Target, an AbrB/MazE/SpoVT family DNA-binding domain-containing protein from Microbacterium: MSGLLVHGPRMIGARRQLSIPRRVLVSAGIEVPGRVRFEVAEGVVCVRRAEEGEEGAQMVSKVGQLVTPPWVMQTLGVGVGGAIYARPRADAVVEVLAGSRLQFELEGAA

Starting nanobody, numbered sequentially along its chain: QVQLQESGGGLVQPGGSLRLSCAASGTISNFDDAGWYRQAPGKERELVASILDGYGPLYAESVEGRFTISRDNVKNTLYLQMNSLKPEDTAMYYCRDFDTDSWGQGTQVTVSS

The site centres on a target helix running from R22 to A28, flanked by L5, H7, E31 and the stretch from P88 to D91. Binder residues S50, L52 and F98 lie against the helix, while D33, D101 and R96 form salt bridges with target R23, R22 and E31, respectively. Every structure and binding effect here is computed, and none is measured. The starting design is the first running best.

The L52->Y mutant, altered in CDR2, is predicted to bind more weakly than the running best. L52 rests against target R23 and S27, whereas the tyrosine version cannot be placed reliably. A phenol ring may be too bulky for this spot.

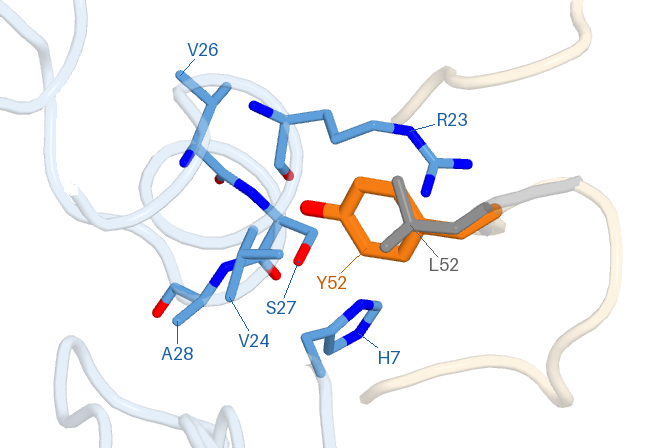
L52->Y overlaid on the earlier pose near target R23, V24 and S27, with the old side chain gray, the new one orange and target residues blue. Dashes in these pictures mark polar contacts in a single prediction; the description keeps to bonds found in a majority of the models.

Predicted binding strength for L52->F is lower than for the running best. The binding mode is again uncertain. Since phenylalanine has no hydroxyl, the likelier problem is the ring itself replacing a compact, branched side chain.

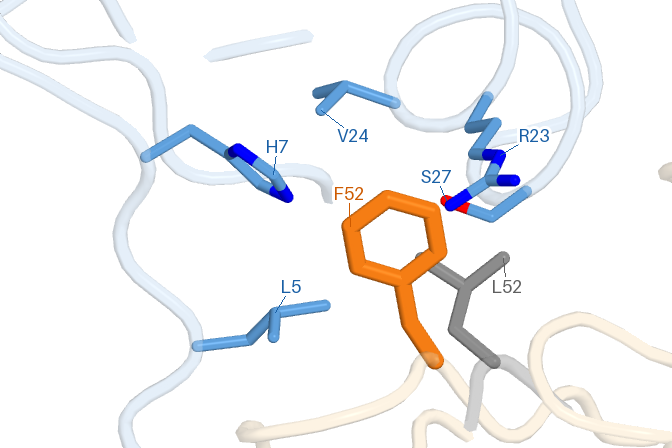
L52->F with target R23, V24 and S27.

The binder bearing F98->W, in CDR3, is expected to stick less well. F98 covers target V26 and S27, and its backbone hydrogen-bonds to R22. Tryptophan yields no dependable complex, perhaps because its larger ring crowds the helix.

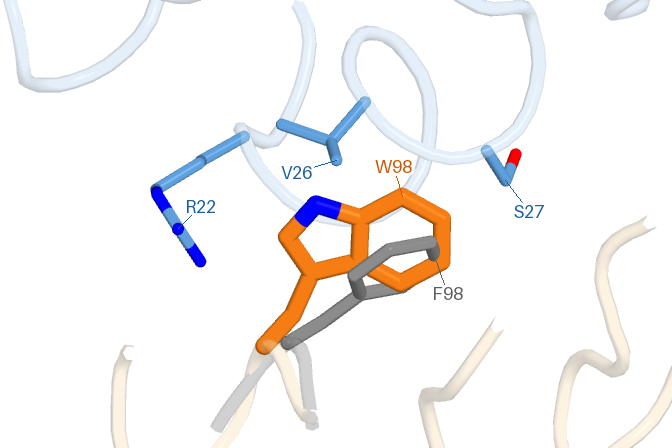
F98->W overlaid on the earlier pose beside target R22, V26 and S27.

With D33->N + Y55->F, modelled binding appears greatly enhanced, and this becomes the running best. In CDR1, N33 gives up the salt bridge and only grazes target R23. In CDR2, F55 keeps tyrosine's contacts with target L5 and H7 and adds V6 and P88, a largely nonpolar patch that plausibly suits a ring without a hydroxyl. Binder L47 also reaches target S27 and L52 reaches V24, while D53 loses its backbone hydrogen bond to R23. Neither substitution can be credited alone.

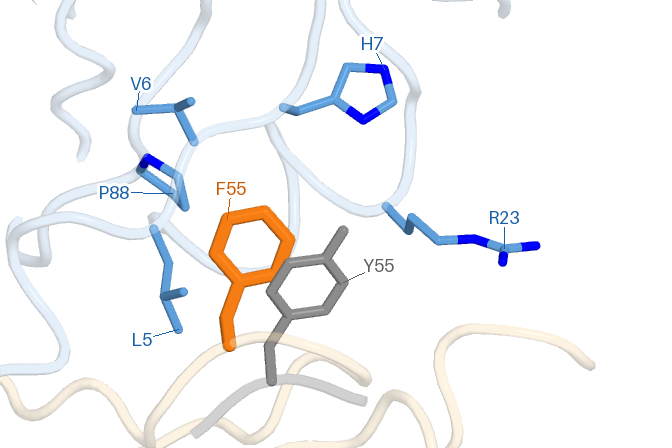
Y55->F with target L5, V6, H7 and P88.

Summary for L52->F + F98->L: a large predicted setback. The original residues together cover target R23, V24, V26 and S27, and the mutant has no trustworthy placement. L52->F is already unfavorable by itself, so this says little about leucine at 98.

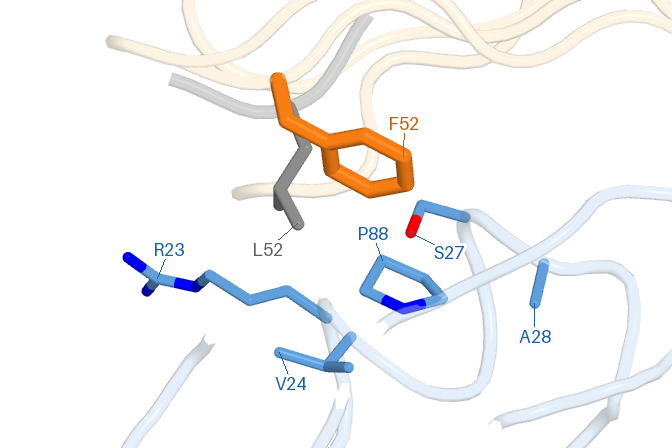
L52->F overlaid on the earlier pose near target R23, V24 and S27.

All told, F55->Y + D101->N is computed to bind far more weakly. The pair returns a hydroxyl to the ring facing target L5, V6, H7 and P88, and removes the CDR3 charge that pairs with R22. Either could be costly, and the complex is too uncertain to tell.

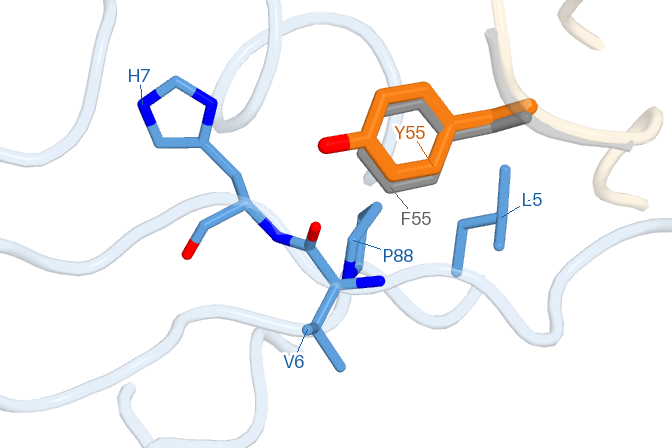
F55->Y with target L5, V6, H7 and P88.

The L58->Y mutant is predicted to show much weaker binding. L58, in CDR2, sits against target P88 and R89. Tyrosine's position is unresolved, but its longer, rigid side chain may fit poorly against this strand.

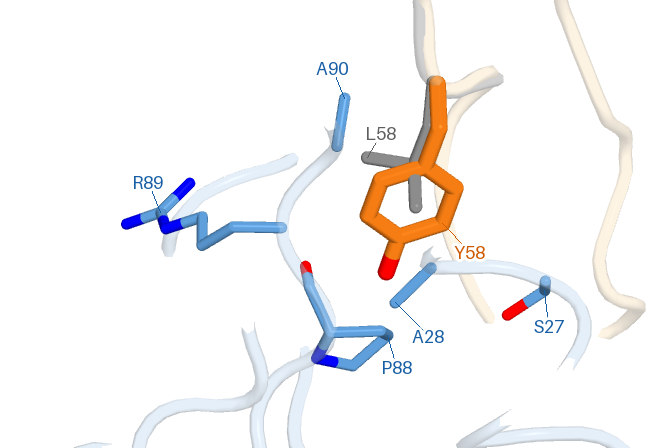
L58->Y overlaid on the earlier pose near target P88, R89 and A90.

Predicted binding strength for G56->P is higher, making it the new running best. Glycine at this CDR2 position only brushes target L5, while proline settles against both L5 and S2. The ring adds nonpolar surface and may also stiffen the loop next to F55.

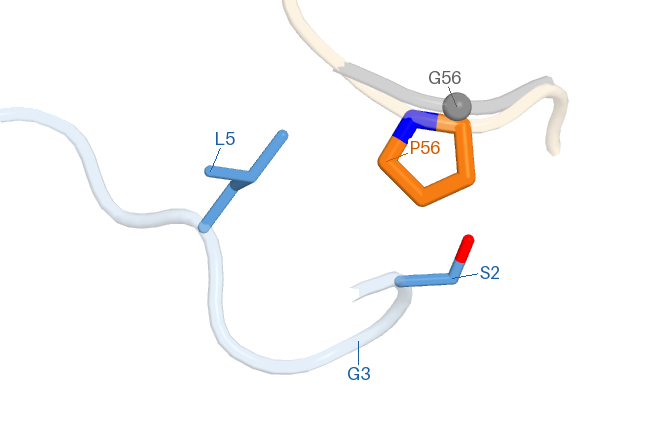
G56->P with target S2, G3 and L5.

The binder bearing F55->Y + D101->E is expected to stick far less well. Y55 still meets target L5 and H7 but loses V6, and E101 keeps the salt bridge with R22. The lost contact fits a preference for phenylalanine at 55, although the longer acid at 101 could also contribute.

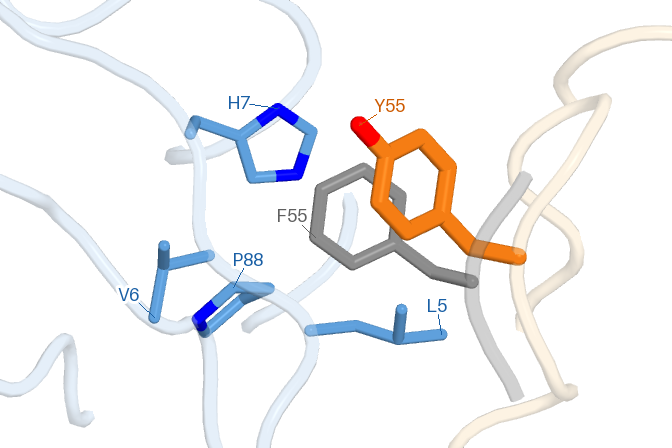
F55->Y with target L5, V6, H7 and P88.

In the presence of L58->Q, modelled binding appears sharply diminished. No reliable arrangement replaces leucine's contacts with target P88 and R89. Glutamine and tyrosine both bring polar ends, which suggests that this spot prefers a nonpolar side chain shaped like leucine.

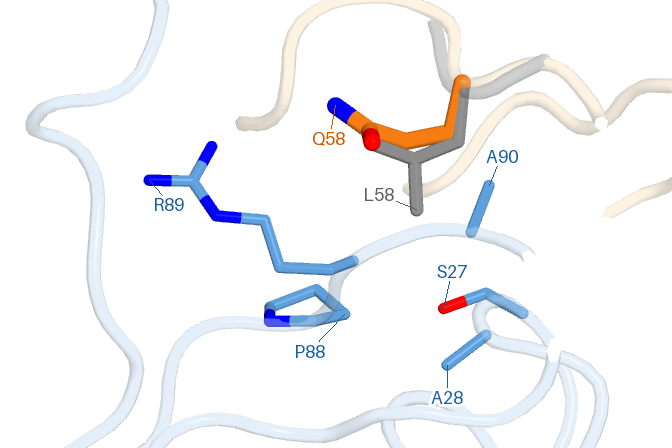
L58->Q overlaid on the earlier pose near target P88, R89 and A90.

Summary for D101->N: a large computed setback. D101 forms a salt bridge with target R22, and the asparagine mutant cannot be positioned with confidence. The two side chains are almost the same size, so the missing negative charge is the likely cause. This substitution could also account for the earlier result with F55->Y + D101->N.

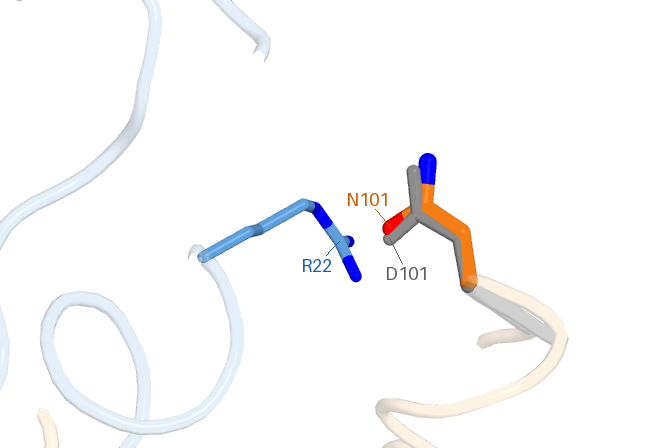
D101->N overlaid on the earlier pose beside target R22.

All told, Y59->V + F98->I is predicted to bind more strongly, and it takes over as the running best. Position 59, in CDR2, makes only marginal contact with target A90 before and after. I98 preserves the backbone hydrogen bond to R22 and the contacts with V26 and S27, so these need no aromatic ring. Binder N33 now leans on target R23, and L58 takes up the S27 contact that L47 loses. A slightly closer fit around the helix is plausible, but the two substitutions cannot be separated.

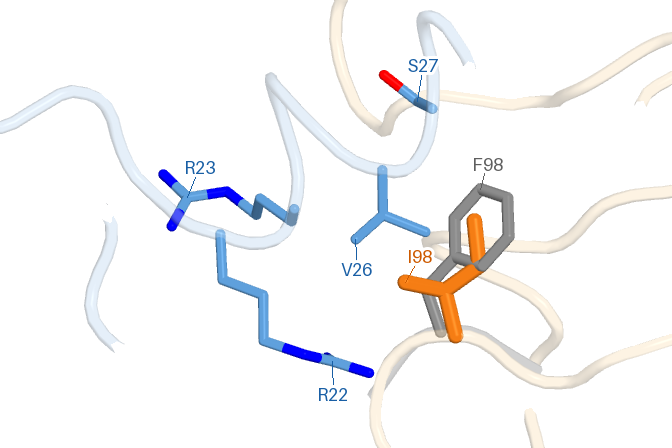
F98->I with target R22, R23, V26 and S27.

The N33->Y mutant is expected to bind much more weakly than the running best. N33 lies against target R23, and with tyrosine the binding mode becomes unclear. There may be too little room for a large ring beside the arginine.

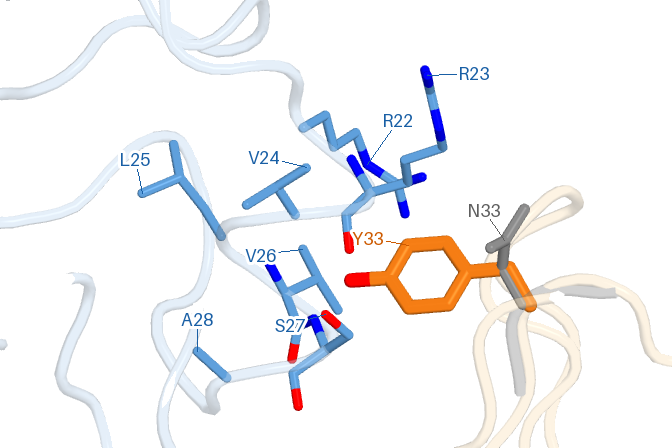
N33->Y overlaid on the earlier pose beside the target helix from R22 to A28.

Computed binding strength for D99->P is far lower. D99, in CDR3, hardly meets target R22, so its direct contacts do not explain the loss, and the mutant offers no dependable structure. Proline may distort the backbone next to I98, and it also removes an acid near the target's arginines.

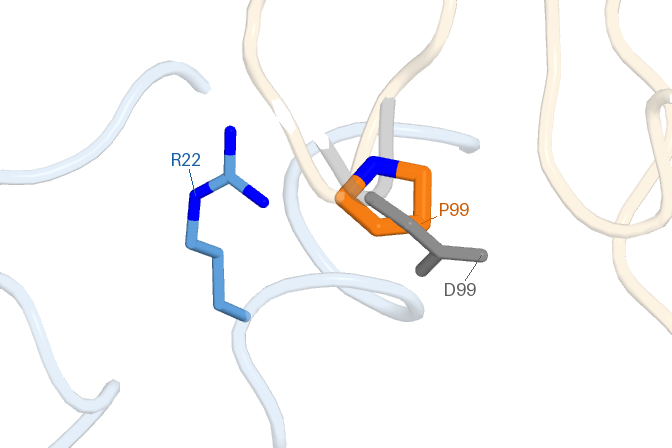
D99->P overlaid on the earlier pose beside target R22.

The binder bearing S50->D + L58->V is expected to stick far less well. S50, in CDR2, lies against target S27 and hydrogen-bonds to its backbone, while L58 spans S27, P88 and R89. The mutant's placement is uncertain. Aspartate could bury a charge where serine's hydroxyl fits, and valine could fall short of leucine's reach, but neither is tested alone.

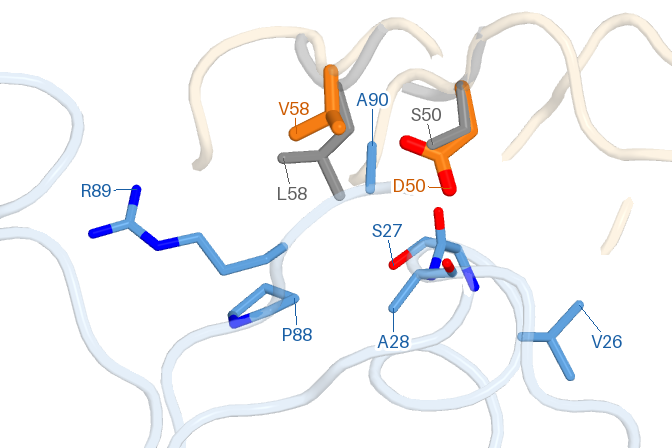
S50->D + L58->V overlaid on the earlier pose near target S27, P88 and R89.

With N33->A, modelled binding appears enhanced, giving a new running best. Alanine keeps the contact with target R23, and binder D99 gains a salt bridge to that arginine. L58 exchanges target S27 for A90, and L47 loses G29. A small side chain at 33 may leave R23 room to reach D99, which also fits the poor result with tyrosine.

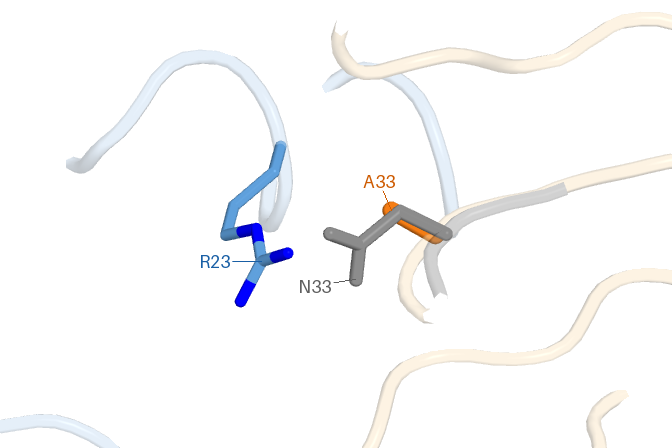
N33->A with target R23.

The overall best carries D33->A + Y55->F + G56->P + Y59->V + F98->I. It has a confidently modelled interface and is predicted to bind far better than the start.

Final sequence: QVQLQESGGGLVQPGGSLRLSCAASGTISNFDAAGWYRQAPGKERELVASILDGFPPLVAESVEGRFTISRDNVKNTLYLQMNSLKPEDTAMYYCRDIDTDSWGQGTQVTVSS

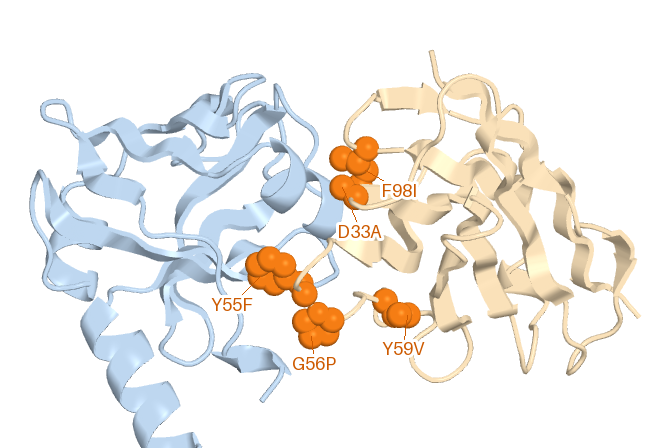
The whole final complex, with the target pale blue, the binder pale orange and side chains that differ from the start as orange spheres.

Against this target's helix, the predictions favor compact binder side chains: alanine at 33, leucine at 52 and, in the best design, isoleucine at 98, with S50 hydrogen-bonding to the target's S27 backbone. The target's arginines are met by CDR3 acids, D101 for R22 and D99 for R23, and the charge at 101 looks especially important. Binder R96 pairs with target E31.

On the flanks, the predictions favor nonpolar surface: F55 and P56 over the target's S2, L5, V6 and H7, and L58 against P88 to A90. They disfavor aromatic rings at 33, 52 and 58, tryptophan at 98, glutamine at 58, proline at 99 and asparagine at 101. Tyrosine at 55, glutamate at 101, aspartate at 50 and valine at 58 are also doubtful, though each is judged only alongside another substitution.